Student: The target is a histidine kinase from Stappia sp., possibly just one domain of it: MRNAFLVLALSIGFPTGSTAFAMDADQRSASGTAQLSAGEIERRRTKLRTQSAGASASRLRADVIELAKLAKAHVADVGPSQAVRDFADREWTRLANGLHLWGVTMTGESWFDMGHPELVGTNASAMSDIEGRYWARLARESAEGTGKAVFSLVFPHPRTRQSATGYHTCFLMPDRIRILCAGAFEDKNG

The starting binder is this nanobody: QVQLQESGGGLVQPGGSLRLSCAASGDTFSSYDVGWYRQAPGHQRELVAVKKTDGSTDYTESVKGRFTISRDNARKMVYLQMNSLKPEDTAVYYCNAEFISPRDDYVFPILYWGQGTQVTVSS

In silico complex, binder last:
């Protein structure tokens, strides 16, 4: 990863406020309800950041789902504007095993991509993997059914050029315009 | 963004030759690795050849010595010369352009595809 701060330069918004009443969030997470506390999000994200290299396909799929859950919970905790700014920080961008966040809009415009910041503002609807899967269109399926899209993509591995399977989970943000996705790819042929 | 259009496919006898062409349009063609993939019925799409921006090439084993990829950045063209064709080479051939971000080598490349051109090798 070259520099997480380049993504921060592309994220030009500023929050002006914070919540004053979030002090009881840990007590609510202890009850086992649907809302994760800020502390639990941080603890589970740290686990994703410190994992060993060389994760199996089943662990990668689980970790992608976990990252998507944590990102969704973070949006609920701090609101979408603050969450988007946070996702560019190294705590969300320096994860193990190629775990990452990316985003397109319902019309296919890229709004967030740590690996391809040059895409931001362009329309990705015609882009596909090796097998003809249009990944921005697959991400839009998160607006249907269960509110989540889960799919795989196959790309040339950037280092070895051999085909690598990537796992992705996407959800629609509260504005119903932006879609946020978690992804990772297999580093070696399984 | 890049748009790609293949031509030059057709029917040929075993041992024959074909030259595929791919016209690219859009910006920054010279910044892309370019190549050819193929897909036979019932098979996954597979890499055939890639011509990288640094001038290096790579070929799948079954076509080495028979196929040659080349590119012309000024004309935004990619070519695949296919010699000593075999029935096993029968497939739809897709021109491909890949952008690999210089920022992180663990990031998937962005892929652009043509619509494909059919090559059929049969006696």

Where do they meet?

Tutor: The site includes the target's G115 to L119, M127 to I130, and F155 to R161. The nanobody mainly uses CDR3, while its framework residues Y37, R45 and W113 gather around target I130. Numbering runs sequentially along each chain, without an antibody scheme. All structures and effects on binding here are a prediction model's presumably reasonable guesses, not measurements.

Student: Binder F99 rests against target H116 and E118. What does F to R at position 99 do?

Tutor: It is predicted to bind better and becomes the working design. R99 forms a salt bridge with target E118, although binder D33 loses its bridge to target R161. A positive side chain probably suits the neighboring carboxylate better than an aromatic ring does.

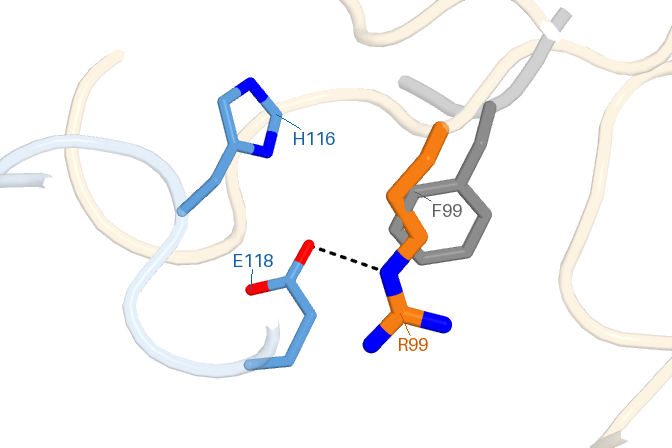
F to R at position 99 near target H116 and E118, with the old side chain gray, the new one orange and target residues blue. Dashes in these pictures mark polar contacts in a single prediction; only those that persist from model to model count as bonds in the text.

Student: What about S to M at position 101 with V to K at position 107? The serine hydrogen-bonds to the backbone of target G115, and the valine touches target H100 and G115.

Tutor: That design ranks far lower, and no reliable pose emerges. Methionine lacks the hydroxyl and lysine puts a charge where valine packs, so either could be responsible.

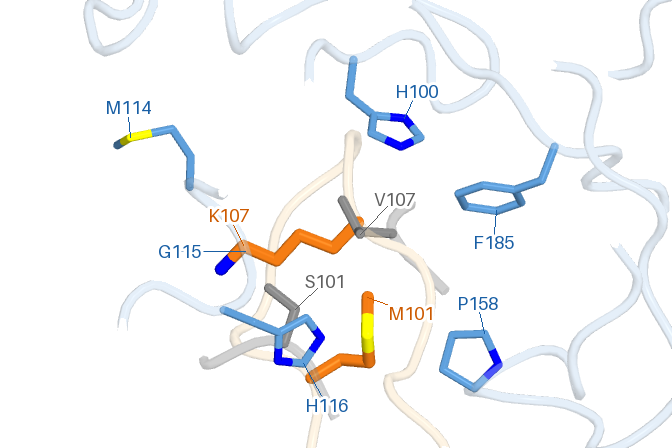
S to M at position 101 and V to K at position 107, with target H100, G115 and H116.

Student: Binder D33 now only grazes target R161, while binder L111 sits against target D129, F155 and P156. How do D to Q at position 33 and L to N at position 111 fare?

Tutor: The result is expected to be a much weaker binder. Its placement is uncertain. A polar amide may be a poor partner for target F155 and P156, though the two mutations are not separated.

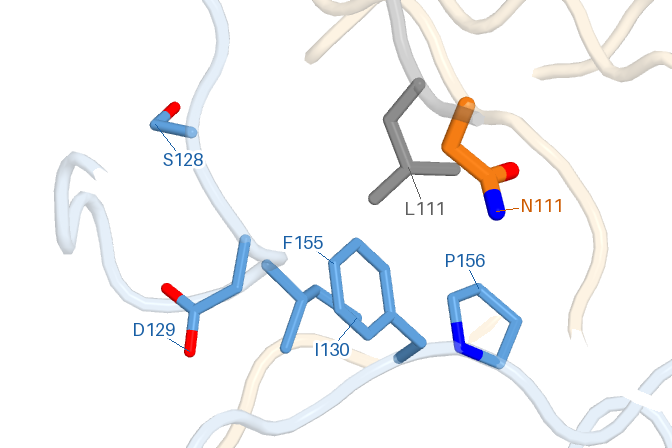
L to N at position 111, with target D129, F155 and P156.

Student: Suppose L to N at position 111 comes with I to Y at position 110, where the isoleucine contacts target H116, L119 and W135?

Tutor: This is also predicted to bind far worse, with no dependable structure to inspect. The shared asparagine is a natural suspect, but tyrosine's bulk may contribute.

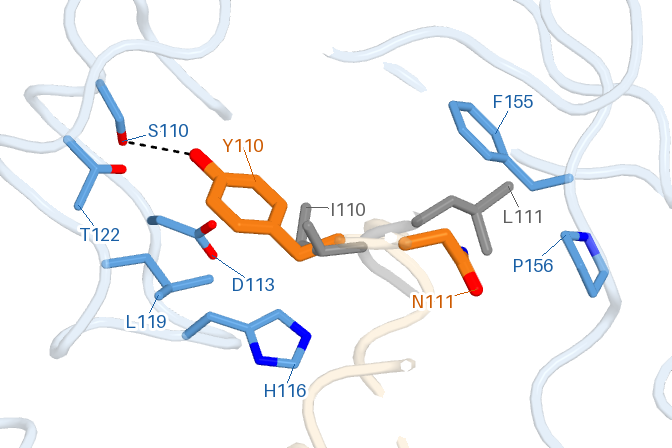
I to Y at position 110 and L to N at position 111, with target H116, L119, F155 and P156.

Student: And S to T at position 101 with I to L at position 110? That changes the serine bonded to target G115 and the isoleucine beside target H116, L119 and W135.

Tutor: The pair is predicted to be deleterious. T101 loses the hydrogen bond, and L110 keeps target H116 and L119 but not W135. Binder D33 regains its bridge to target R161. Since the side-chain chemistry hardly changes, shape seems to matter at one or both positions.

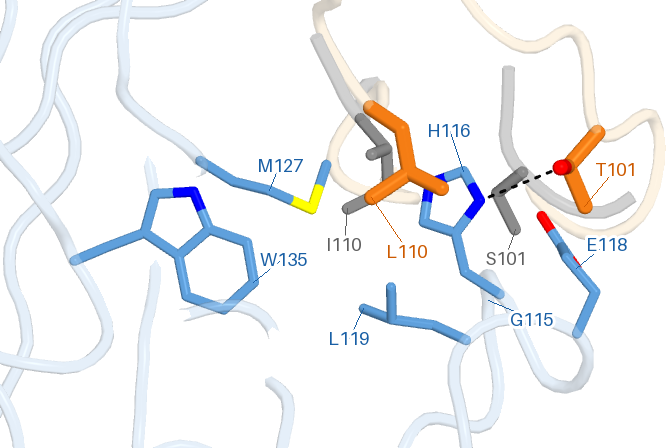
S to T at position 101 and I to L at position 110, with target G115, H116, L119 and W135.

Student: Binder V107 meets target H100 and G115, and binder P109 lies on target P156. What follows from V to L at position 107 and P to S at position 109?

Tutor: The design ranks lower. L107 shifts to target F155, A164 and F185, while S109 makes only glancing contact. Neighboring contacts change too, suggesting that the loop rearranges, perhaps because it loses proline's stiffness.

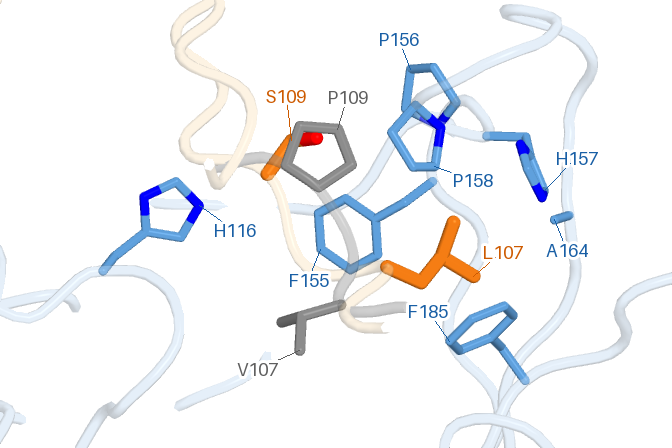
V to L at position 107 and P to S at position 109, with target F155, P156 and F185.

Student: What about D to P at position 104 with V to F at position 107? The aspartate has no steady partner, and the valine touches target H100 and G115.

Tutor: Together they are predicted to be beneficial, and both join R99 in the working design. P104 rests on target P158, and F107 adds target M114 to valine's contacts. Binder S101 also settles against target H116. Added nonpolar contact and a stiffer loop may both help, so neither mutation gets sole credit.

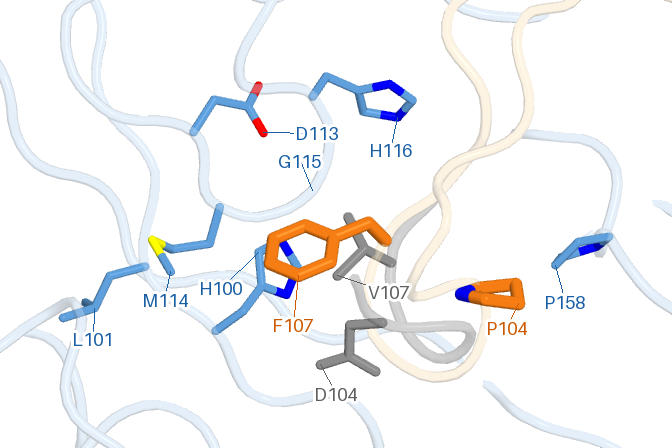
D to P at position 104 and V to F at position 107, with target H100, M114, G115 and P158.

Student: Binder I110 now touches target H116 and L119. How does I to M at position 110 compare?

Tutor: It is predicted to be neutral, so isoleucine stays. M110 additionally reaches target M127 and W135 and makes a backbone hydrogen bond to target H116, while binder S101 loses its packing there. Methionine's flexibility may offset the extra contact.

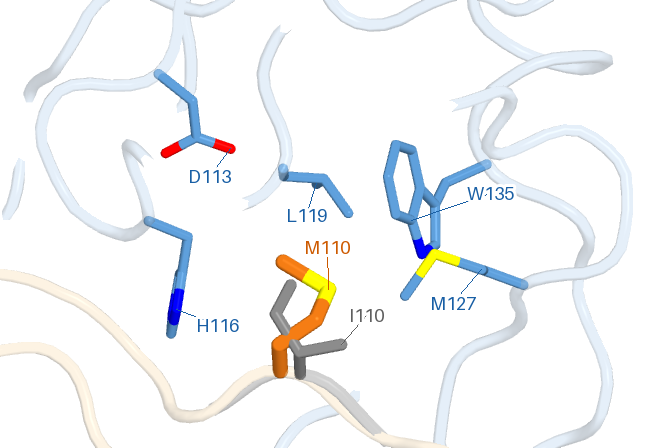
I to M at position 110, with target H116, L119, M127 and W135.

Student: Take R to G at position 99 with I to Y at position 110. The arginine pairs with target E118, and the isoleucine lies against target H116 and L119.

Tutor: That is expected to be a weaker binder. Y110 hydrogen-bonds to target D113 and adds target M127 and W135, but G99 merely brushes target H116. Losing the salt bridge plausibly outweighs whatever tyrosine offers.

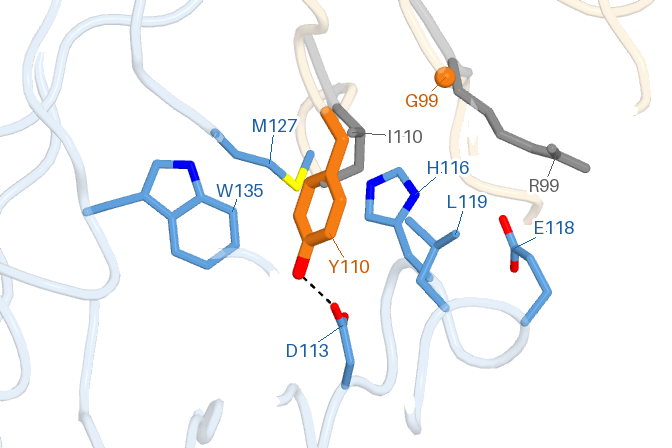
R to G at position 99 and I to Y at position 110, with target D113, H116 and E118.

Student: Binder F107 covers target H100, M114 and G115. What happens with F to Q at position 107?

Tutor: It is predicted to bind worse. Q107 retains only target G115, and binder R103 loses a hydrogen bond to the backbone of target T93. This patch appears to prefer a broad, nonpolar ring to a flexible amide.

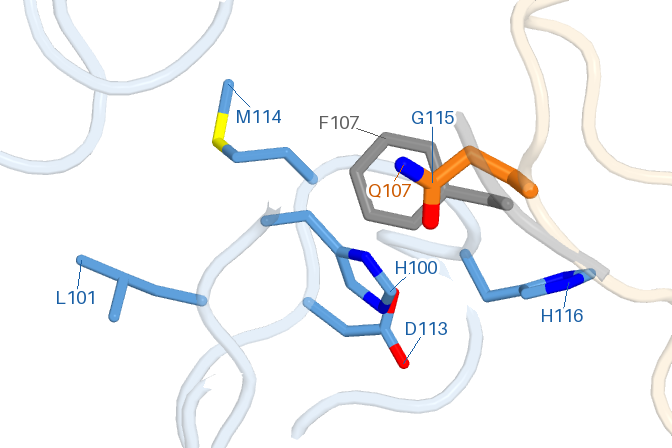
F to Q at position 107, with target H100, M114 and G115.

Student: And S to G at position 101 alone? The serine bonds to the backbone of target G115 and touches target H116.

Tutor: That mutation is predicted to be strongly deleterious. G101 scarcely reaches either residue. The hydroxyl probably pins the loop to the target, and glycine may also loosen the backbone.

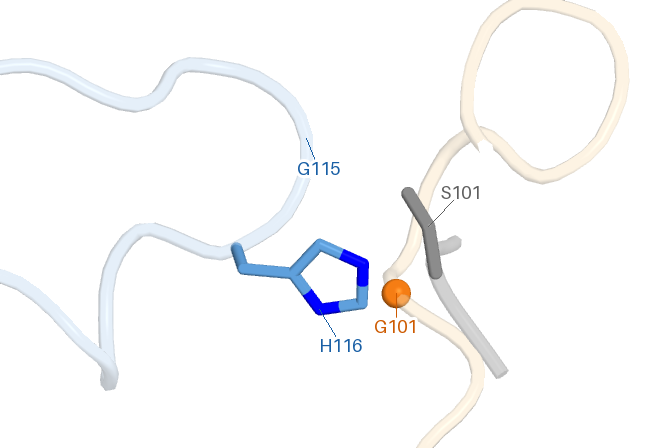
S to G at position 101, with target G115 and H116.

Student: What if R to Y at position 99 accompanies S to P at position 101, changing the partners of target E118 and G115?

Tutor: The design ranks far lower and cannot be placed with confidence. Tyrosine has no positive charge and proline no hydroxyl, so the loss of both polar interactions is a likely explanation.

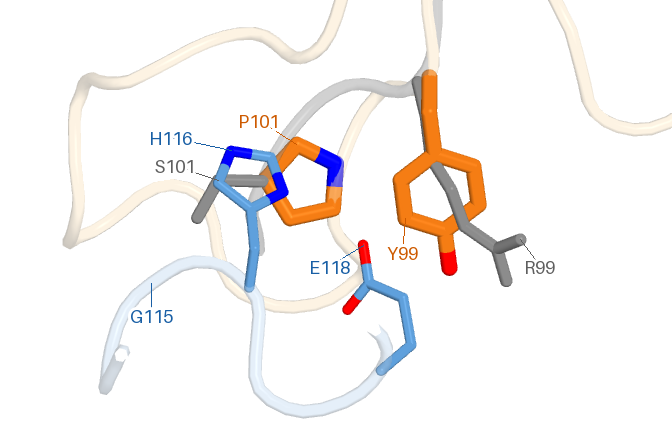
R to Y at position 99 and S to P at position 101, with target G115, H116 and E118.

Student: Binder E98 forms a salt bridge with target R161. Binder F108 contacts target F155, A164, G166 and F185, and its backbone bonds to target H116. What about E to Q at position 98 with F to P at position 108?

Tutor: This is expected to be a stronger binder, and the working design takes both mutations. Q98 leans on target P156, while P108 keeps target F155 and the backbone bond. Target R161 now pairs with binder D33, though the positive binder K52 is also close. Proline may hold the loop in a suitable shape despite covering less surface, but its effect is not isolated.

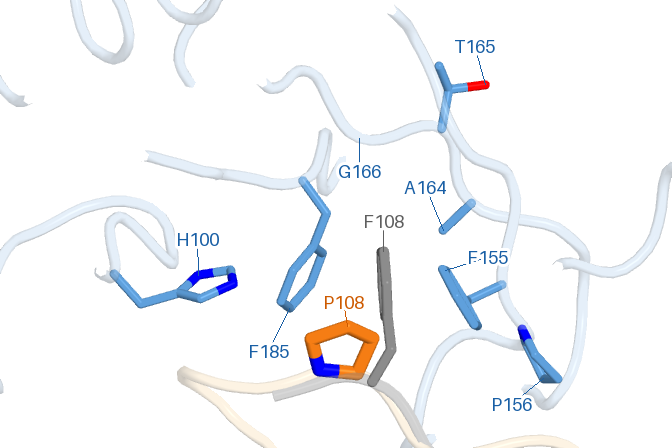
F to P at position 108, with target F155, A164, G166 and F185.

Student: Binder L111 now nestles among target D129, I130, F155 and P156. How does L to R at position 111 do?

Tutor: It is predicted to bind much worse, with no trustworthy pose. Even with target D129 nearby, this largely nonpolar spot seems unsuited to a long, charged side chain.

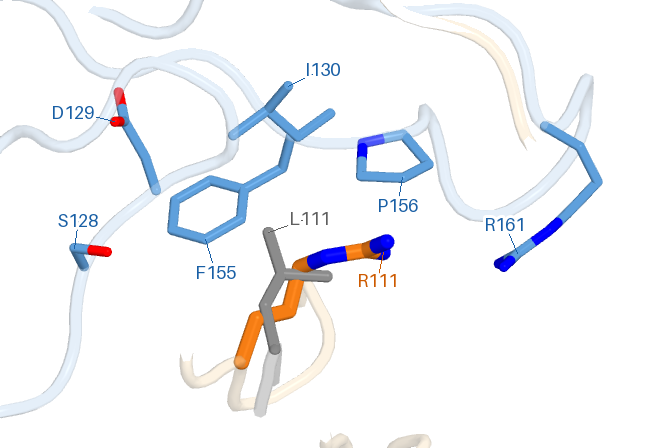
L to R at position 111, with target D129, I130, F155 and P156.

Student: Consider L to F at position 111, in that same spot, with P to I at position 109, where the proline touches target P156.

Tutor: The combination ranks far lower. F111 keeps leucine's partners and I109 adds target P158 and R161, but binder Q98, R103 and Y106 lose contacts with target P156, T93 and H100, respectively. The larger side chains may push the loop out of position.

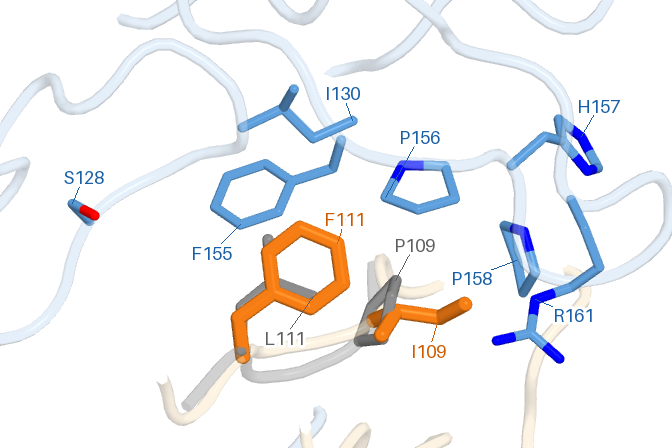
P to I at position 109 and L to F at position 111, with target I130, F155, P156 and P158.

Student: What of T to G at position 28 and P to T at position 102? Binder T28, in CDR1, has no steady contact, and binder P102 skims target G115.

Tutor: The design ranks about the same and is not carried forward. G28 still has no partner and T102 still skims target G115, which may explain the tolerance. Binder Q44 loses a hydrogen bond to target E131 without evident cost.

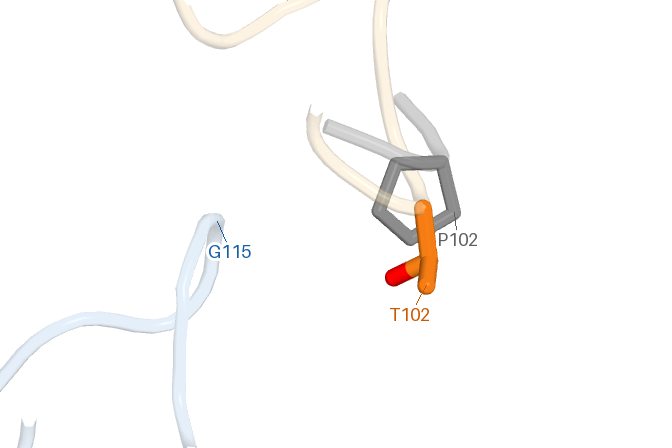
P to T at position 102, with target G115.

Student: How about L to P at position 111, replacing the leucine against target D129, I130, F155 and P156?

Tutor: A weaker binder is expected. P111 holds only target F155. Binder P102 gains target P117, but binder R103, P104 and D105 lose contacts with target T93, P158 and R159, respectively. Proline probably underfills the spot and alters the loop's path.

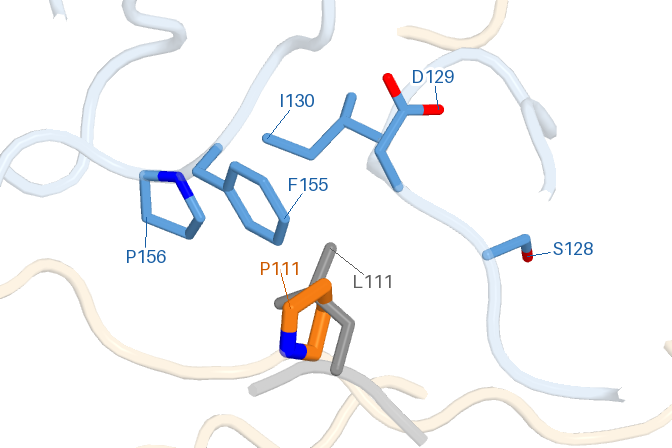
L to P at position 111, with target D129, I130, F155 and P156.

Student: And D to A at position 33 with L to K at position 111? The aspartate bridges to target R161, and the leucine has those same neighbors.

Tutor: They are predicted to be highly deleterious, leaving the pose unresolved. Alanine cannot form the bridge, and lysine likely shares arginine's difficulty at position 111.

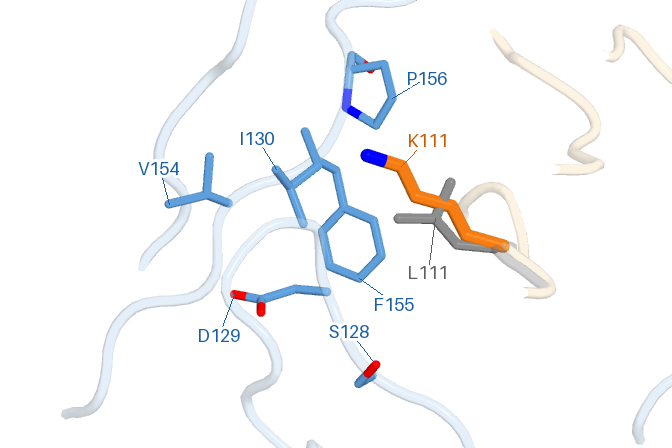
L to K at position 111, laid onto the working design's pose, with target D129, I130, F155 and P156.

Student: Which design ranks highest overall?

Tutor: The one carrying Q98, R99, P104, F107 and P108. It is predicted to bind far better than the start, with a confidently modelled interface: QVQLQESGGGLVQPGGSLRLSCAASGDTFSSYDVGWYRQAPGHQRELVAVKKTDGSTDYTESVKGRFTISRDNARKMVYLQMNSLKPEDTAVYYCNAQRISPRPDYFPPILYWGQGTQVTVSS

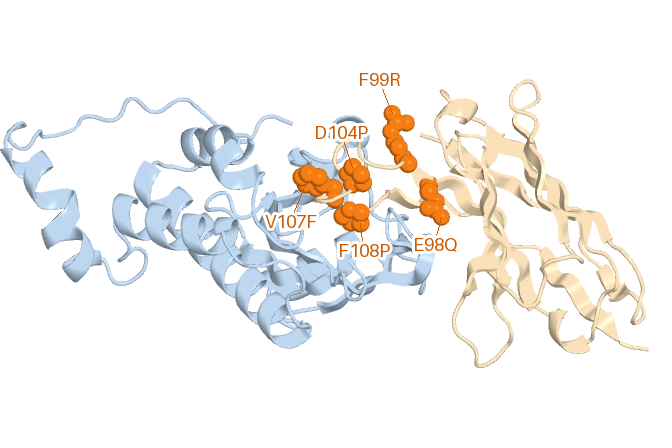
The final complex, with the target pale blue, the binder pale orange and side chains that differ from the start as orange spheres.

Student: So what does this target want from a binder?

Tutor: The predictions favor a closely fitted CDR3: a positive residue at 99 facing target E118, serine at 101 for the backbone of target G115, an aromatic ring at 107 over target H100 and M114, and leucine at 111 between target I130, F155 and P156. Position 110 accepts isoleucine or methionine against target H116 and L119. Prolines at 104 and 108 and glutamine at 98 are favored too, though each arrives with another mutation. Around the loop, the framework holds target I130, and binder D33 pairs with target R161.

The predictions argue against replacing the binder's S101, putting a polar side chain at 107, or giving 111 a charge or a different shape. They also suggest that extra contacts alone are a poor guide, especially when the rest of the loop loses its own.